# Mutating a nanobody against ribonuclease P protein

The target is the protein component of ribonuclease P from Bacillota.

Target sequence: MKKIEIIKSSREYTEIINNSKSKKSKYFSIYYRKNNDSNRYGITVPKKTGTAVTRNKIKRRIKNIIDNNKKVVHNGYDYVIIIKKGILDLTYKEIENELLKLMSIGDKFETK

Starting nanobody, numbered sequentially along the chain: QVQLQESGGGLVQAGGSLRLSCAASGSISSIFSTGWYRQAPGKEREFVATITSGGSTKYADSVKGRFTISRDNAKNTVYLQMNSLKPEDTAVYYCAVTQFGGDGGDYLEEYWGQGTQVTVSS

Co-folded model of the target and the binder:
């Protein structure tokens, strides 16, 4: 994931969420906002999910899944991805499947 | 850092109303959501209502239709309007704020108020 694709400030996370629609599952809350450019991503993990090492591992897995699936992820959006504790029970492949259910072109976003 | 000041608790008769307030100060621009929780004596703390910074709301089934959560963005204050109060609503009510932490918002952290007592007499 390139630096320009990363949302870097907590203020910007809040701005995006305030102007976004969302999809939610047992494992994710995903906020998405149409932009006029390429996708940007913010990935946040509740502090109570685990240690910093555990949280950073989760974030790396999510970044890698997105990088490997950019062709099927909806283009032209800012995404804020909030991880839920249930993710600790999942393998990498299960995380990939659950994330793509919410982010892939085959799922409709609310666009109006 | 976020600091929370709760107010509006008290004693009220069944069928009455109260309005709780949760005033937030500090780094308000990073708040993701604010919620109300309650704890009756001898019971576990339970969810009551939440509102995101974007205005999306959620309620516990036990309070739907009676309680309304709202936000005044200008005052950084979240309210819980409690109508048709029942003795079963008697509890200490806690405000909690979830915000993005770290330089890049890479985790969510929680802040809690000290609680305000709500007592509903029959």
């Amino acid at each position: 994931m390139k630096k320009i694709e990363i949302i870097k400030s907590s203020r910007e996370y809040t701005e995006i969420i305030n102007n976004s629609k969302s999809k939610k599952s047992k494992y994710f809350s995903i906020y998405y906002r149409k932009n006029n450019d390429s996708n940007r991503y913010g990935i946040t993990v509740p502090k109570k999910t685990g240690t910093a090492v555990t949280r950073n591992k989760i974030k790396r897995r999510i970044k890698n899944i997105i990088d490997n699936n950019k062709k099927v992820v909806h283009n032209g959006y800012d995404y804020v991805i909030i991880i839920k504790k249930g993710i600790l029970d999942l393998t990498y492949k299960e995380i990939e499947n659950e994330l793509l259910k919410l982010m892939s072109i085959g799922d409709k976003f609310e666009t109006k | 850092q976020v600091q929370l000041q709760e107010s509006g608790g008290g004693l009220v008769q069944a069928g009455g109303s109260l309005r709780l307030s949760c005033a937030a100060s500090g780094s308000i621009s990073s708040i993701f959501s604010t919620g109300w929780y309650r704890q009756a004596p001898g019971k576990e703390r339970e969810f009551v209502a939440t509102i995101t910074s974007g205005g999306s709301t959620k309620y516990a089934d036990s309070v739907k239709g009676r309680f309304t959560i709202s936000r005044d963005n200008a005052k950084n204050t979240v309210y819980l309007q409690m109508n048709s109060l029942k003795p079963e609503d008697t509890a200490v009510y806690y405000c909690a704020v979830t915000q993005f932490g770290g330089d890049g918002g890479d985790y969510l952290e929680e802040y809690w108020g000290q609680g305000t007592q709500v007592t509903v007499s029959s």

All structures here are computed models, and every effect on binding is a prediction drawn from them, not a measurement.

## Trial 1: F32I

F32, in the nanobody's CDR1, rested against the target's I17, Y31 and I82. With isoleucine in its place, predicted binding was weaker, and the starting design remained the running best.

The variant had no reliable docked position, so its contacts could not be read. A shorter, branched side chain probably cannot span this hydrophobic patch as a phenyl ring does.

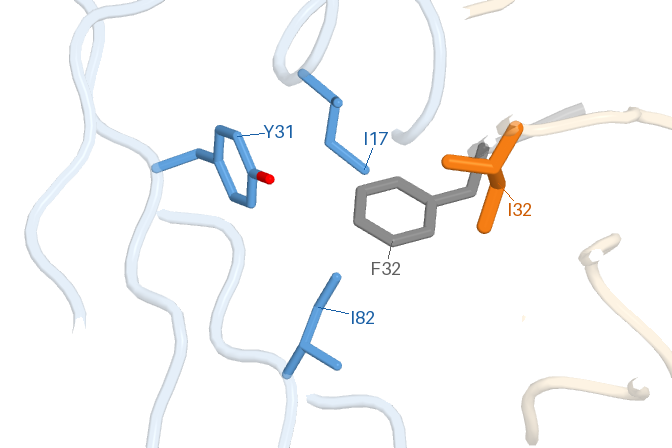
F32I beside target I17, Y31 and I82, with the old side chain gray, the new one orange and target residues blue. These views use one predicted model apiece and draw its polar contacts as dashes; the description keeps to bonds found in a majority of the models.

## Trial 2: S56T

S56, in CDR2, had no consistent contact with the target. Changing it to threonine was predicted to be neutral, and the mutation was set aside.

T56 did not engage the target either, which may explain the indifference, although the nanobody's S30 picked up a hydrogen bond to target S10.

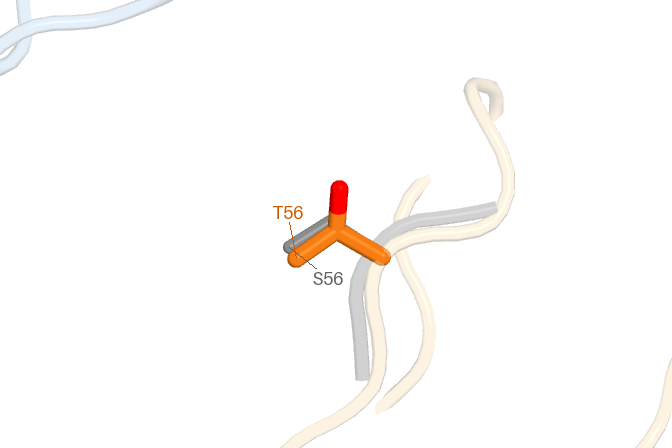
S56T, with no target residue near enough to be drawn.

## Trial 3: G104S

The backbone of G104, in CDR3, hydrogen-bonded to target Y13. The serine variant ranked better and became the running best.

S104 only grazed target residues 7 to 10 and Y13, and the old bond was gone. Elsewhere, the nanobody's S30 and the G102 backbone gained hydrogen bonds to target S10, and F100 reached target V80. The benefit may have been indirect, with serine favoring a loop shape that suited neighboring residues.

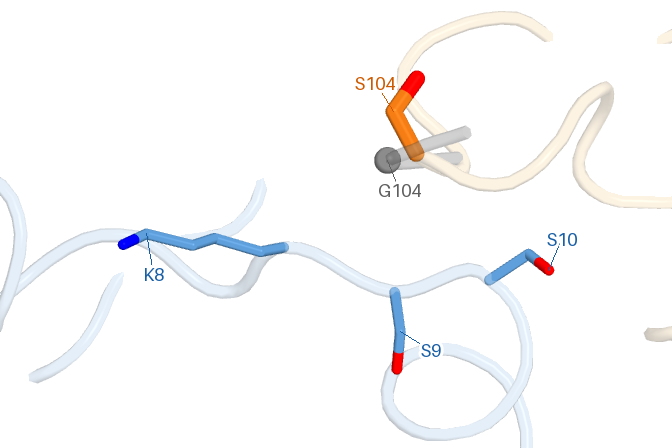
G104S beside target K8, S9 and S10.

## Trial 4: S56T/L108H

S56 still lacked a stable contact. L108, in CDR3, lay against target T44 and P46 and paired its backbone with V45 and K47. The double mutant outperformed the running best in silico, and both mutations were carried forward.

T56 now hydrogen-bonded to the backbone of target N18. H108 kept the backbone pairing and packing while adding hydrogen bonds to target T44 and the I83 backbone, a plausible advantage of a ring that is both flat and polar. CDR3 also gained contacts through D103 and E109, while CDR1 lost some. S56T had been neutral alone, but in a different background, so the credit cannot be divided.

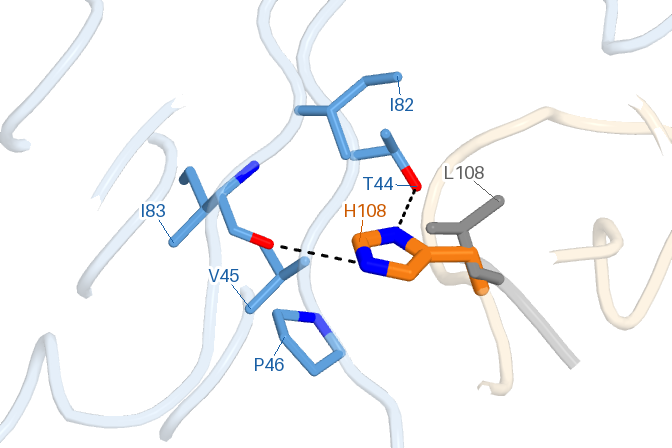
L108H among target T44, V45, P46, I82 and I83.

## Trial 5: S104Y

The nanobody's S104 brushed target K8, S9, S10 and Y13. Tyrosine here reduced predicted binding, so serine stayed.

Y104 leaned on target K8 but no longer touched the other residues. The bulky ring may fit less comfortably than serine where the target's loop runs into its helix.

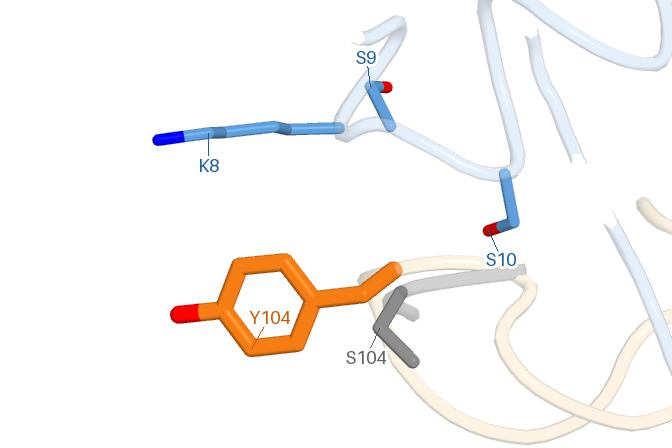
S104Y next to target K8, S9 and S10.

## Trial 6: D103R

D103, in CDR3, hydrogen-bonded to target S10 through its backbone. Reversing its charge with arginine left predicted binding unchanged, and aspartate was retained.

R103 made the same bonds. Because they came from the main chain, the identity of the side chain probably mattered little.

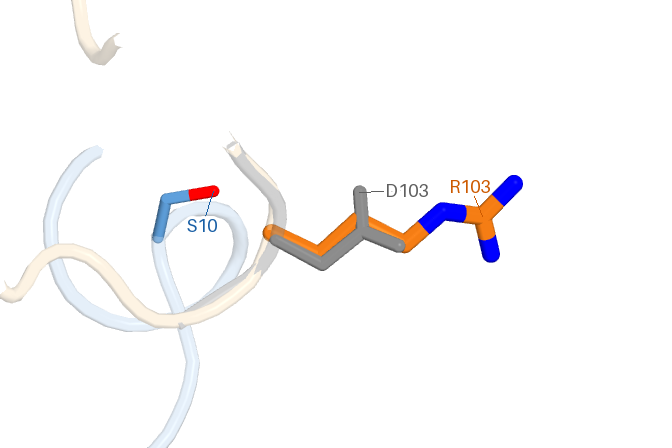
D103R alongside target S10.

## Trial 7: F100N

F100, in CDR3, nestled against S10 and Y13 on the target's helix and T44 on a strand. The asparagine variant ranked far worse and was dropped.

The model could not place it on the target with confidence. A small polar amide would be expected to leave much of the ring's space empty and give up its hydrophobic contact.

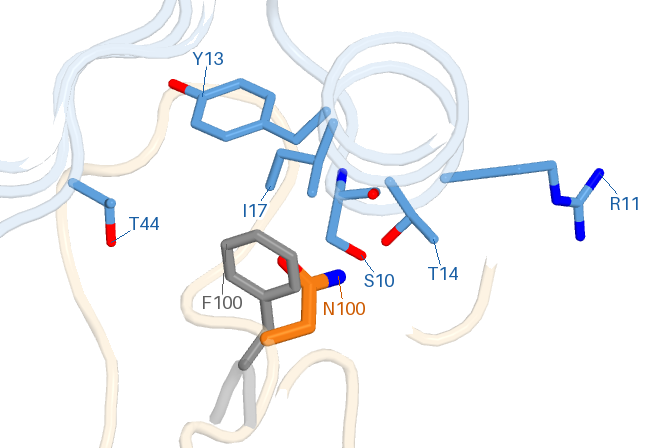
F100N, overlaid on the earlier design's pose, with target S10, R11, Y13, T14, I17 and T44.

## Trial 8: T52P/G105Y

T52, in CDR2, touched target I17 and hydrogen-bonded to N18, while the backbone of G105, in CDR3, bonded to target T44. Together the mutations were predicted to be strongly deleterious, and neither was kept.

P52, with no hydroxyl to offer, lost the N18 bond and merely skimmed target K24 and Y31. Y105 retained the T44 bond and settled against target S10 and Y13, but the nanobody's F100, G102 and D103 all lost contacts with S10. Either mutation could have been responsible.

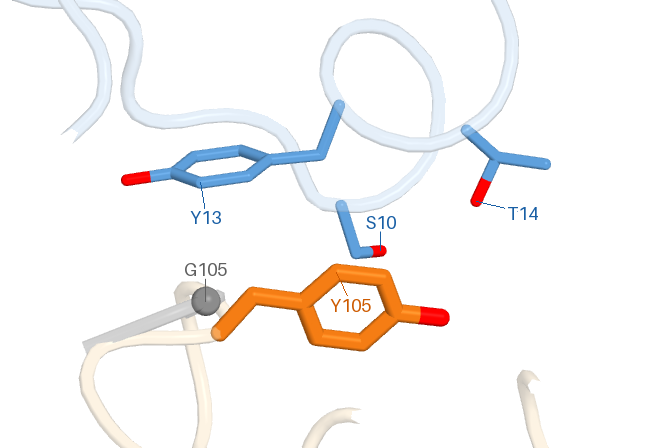
G105Y from the double mutant, with target S10, Y13 and T14.

## Trial 9: G105Y

Here tyrosine alone replaced the nanobody's G105, whose backbone bonded to target T44. Predicted binding was weaker, and the running best stood.

Y105 again lay against target S10 and Y13, this time without the T44 bond, and F100, G102 and D103 lost the same S10 contacts. The ring seemed to gain its contacts at its neighbors' expense. The larger drop in trial 8 suggests that T52P carried a cost of its own.

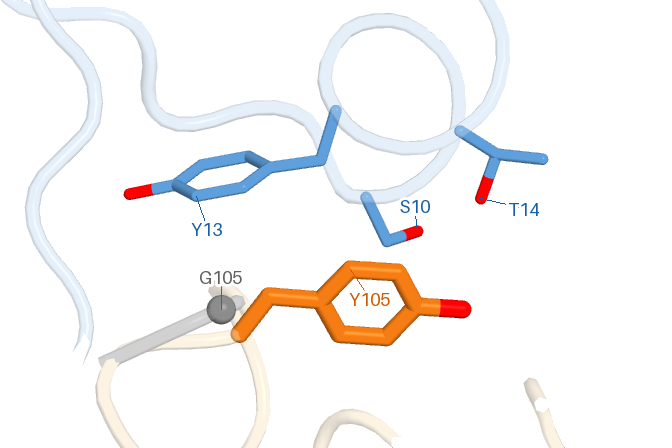
G105Y as a single mutation, near target S10, Y13 and T14.

## Trial 10: S53Y/G105Q

S53, in CDR2, hydrogen-bonded to target N18, and G105 held its backbone bond to target T44. This pair underperformed in silico and was discarded.

Y53 traded the N18 bond for packing against target T14. Q105 kept the T44 bond, bonded to the target's K8 backbone and contacted S9, S10 and Y13, yet G102 and D103 lost their bonds to S10. The nanobody's K58 also came near the like-charged target K24. Any of these changes might have contributed.

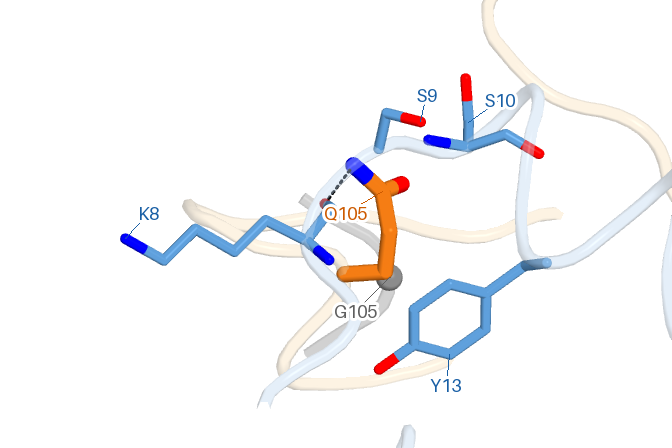
G105Q with target K8, S9, S10 and Y13.

## Trial 11: D106E

D106, in CDR3, paired its backbone with target V45 and formed a salt bridge with K59. Lengthening it to glutamate reduced predicted binding, so aspartate remained.

E106 preserved the backbone pairing but lost the salt bridge, and G102 and D103 lost hydrogen bonds to target S10. With the backbone fixed against the strand, the extra methylene probably put the charge out of position.

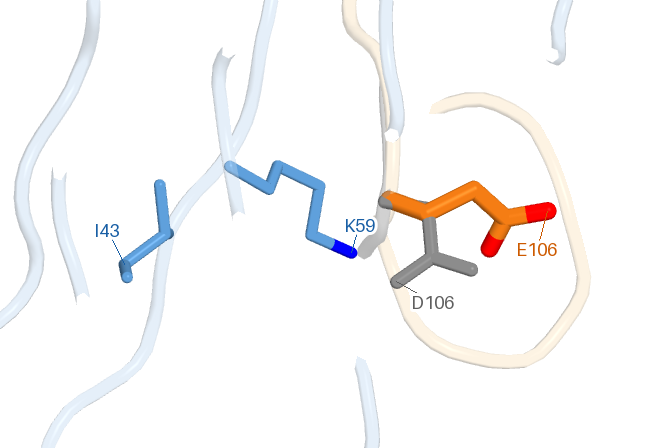
D106E near target I43 and K59.

## Trial 12: G54Y

G54, in CDR2, made a backbone hydrogen bond to target N18. With tyrosine there, predicted binding was much weaker, and the mutation was rejected.

Y54 pressed against target T14 and N18, but the hydrogen bond disappeared. Glycine may allow a close approach to the helix, or a backbone turn, that tyrosine cannot.

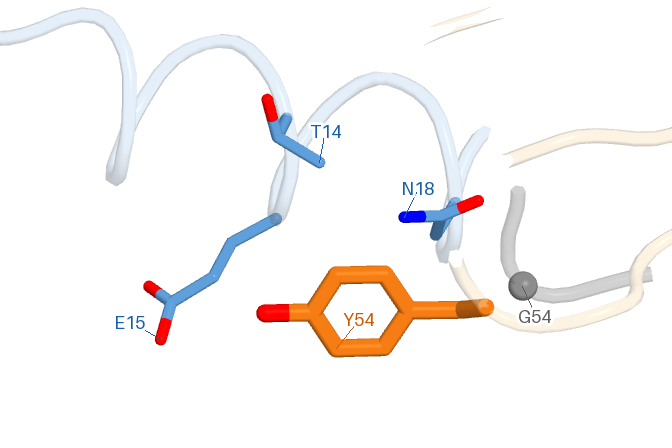
G54Y beside target T14, E15 and N18.

## Trial 13: G105F

Phenylalanine next replaced G105, the CDR3 residue bonded through its backbone to target T44. The design ranked far worse, and glycine stayed.

Like tyrosine, F105 sat against target S10 and Y13, lost the T44 bond and cost F100, G102 and D103 contacts with S10. Crowding is again the likely cause, though the contacts do not explain why phenylalanine fared worse than tyrosine.

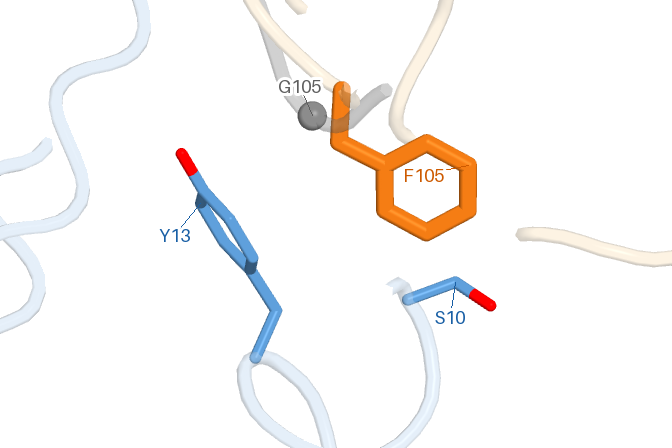
G105F with target S10 and Y13.

## Trial 14: F100Y

This mutation added a hydroxyl to the nanobody's F100, the ring lying against target S10, Y13 and T44. It was predicted to be highly deleterious and was not adopted.

As with asparagine, no trustworthy binding arrangement emerged. Aromatic character alone was apparently not enough, and the site may have neither room nor a partner for the hydroxyl.

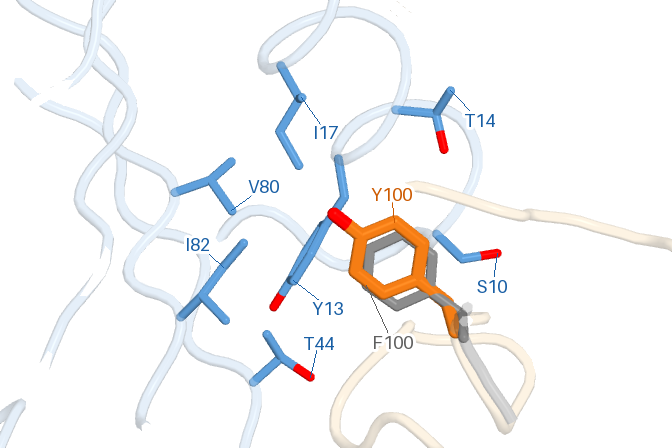
F100Y amid target S10, Y13, T14, I17, T44, V80 and I82.

## Trial 15: T50E

T50, in CDR2, lay against K24 on a target strand. Glutamate greatly improved predicted binding, and this design became the running best.

E50 kept that packing, added a salt bridge to K24, and both touched and hydrogen-bonded to target Y31. In the nanobody's framework, E44 gained a salt bridge to target K26, although R45 came close to the like-charged K85. Giving the lysine an acidic partner long enough to reach the tyrosine too probably drove the gain.

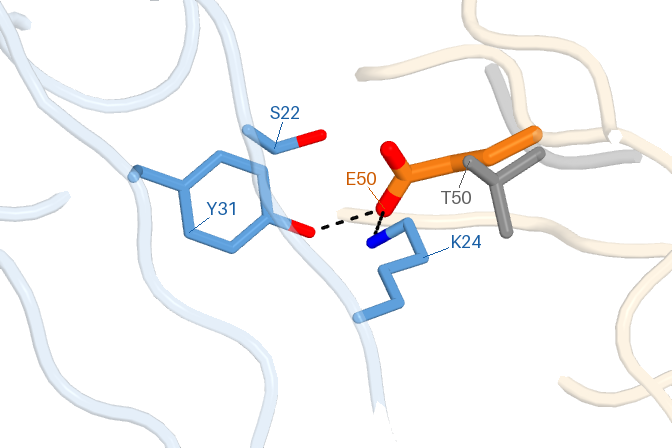
T50E facing target S22, K24 and Y31.

## Trial 16: G102Y/G105S

These CDR3 glycines made backbone hydrogen bonds, G102 to target S10 and G105 to target T44. The double mutant underperformed the running best in silico and was not kept.

Y102 found no lasting contact. S105 retained the T44 bond, bonded to the target's K8 backbone and touched S10 and Y13, while the nanobody's F100 lost its packing on S10 and T44. Even a small side chain at 105 may disturb F100, but G102Y could equally have caused the decline.

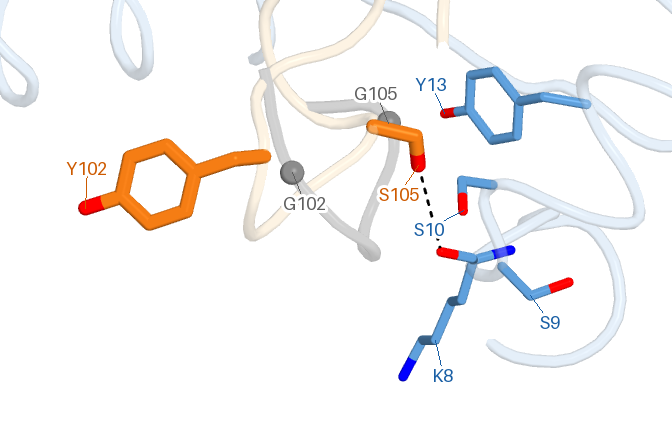
G102Y/G105S with target K8, S9, S10 and Y13.

## What this target wants from a binder

The best design overall came from trial 15. It carried T50E/S56T/G104S/L108H and ranked far better than the start, with a confidently modeled interface.

Final sequence: QVQLQESGGGLVQAGGSLRLSCAASGSISSIFSTGWYRQAPGKEREFVAEITSGGTTKYADSVKGRFTISRDNAKNTVYLQMNSLKPEDTAVYYCAVTQFGGDSGDYHEEYWGQGTQVTVSS

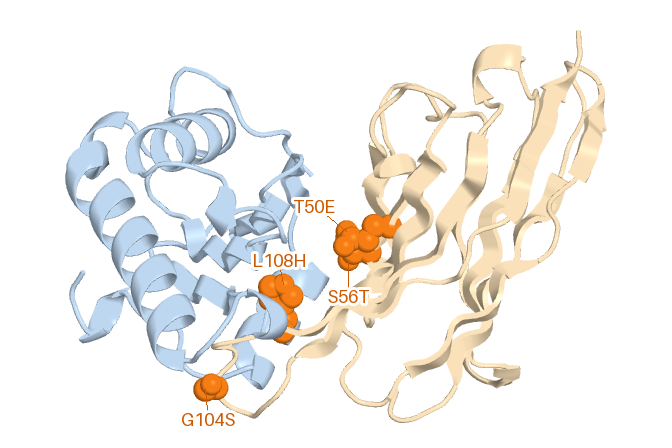
The final complex, with the target pale blue, the nanobody pale orange and side chains that differ from the start as orange spheres.

The predictions favor phenylalanine at nanobody positions 32 and 100, covering the target's hydrophobic surface around Y13, I17 and I82. They also favor acids of the right length opposite target lysines: glutamate at 50 for K24, with a hydrogen bond to Y31, and aspartate at 106 for K59.

In CDR2, the models prefer small residues at 52 to 54 that hydrogen-bond to target N18. In CDR3, they favor backbone bonds to target S10, T44, V45 and K47, with serine at 104 and glycine at 105. Histidine at 108 and threonine at 56 were predicted to help as a pair, while position 103 tolerated either charge.

The predictions argue against bulky rings at 54, 104 and 105, a longer acid at 106, and even a conservative change to F100. New side-chain packing repeatedly failed to pay off when it came at the cost of existing hydrogen bonds.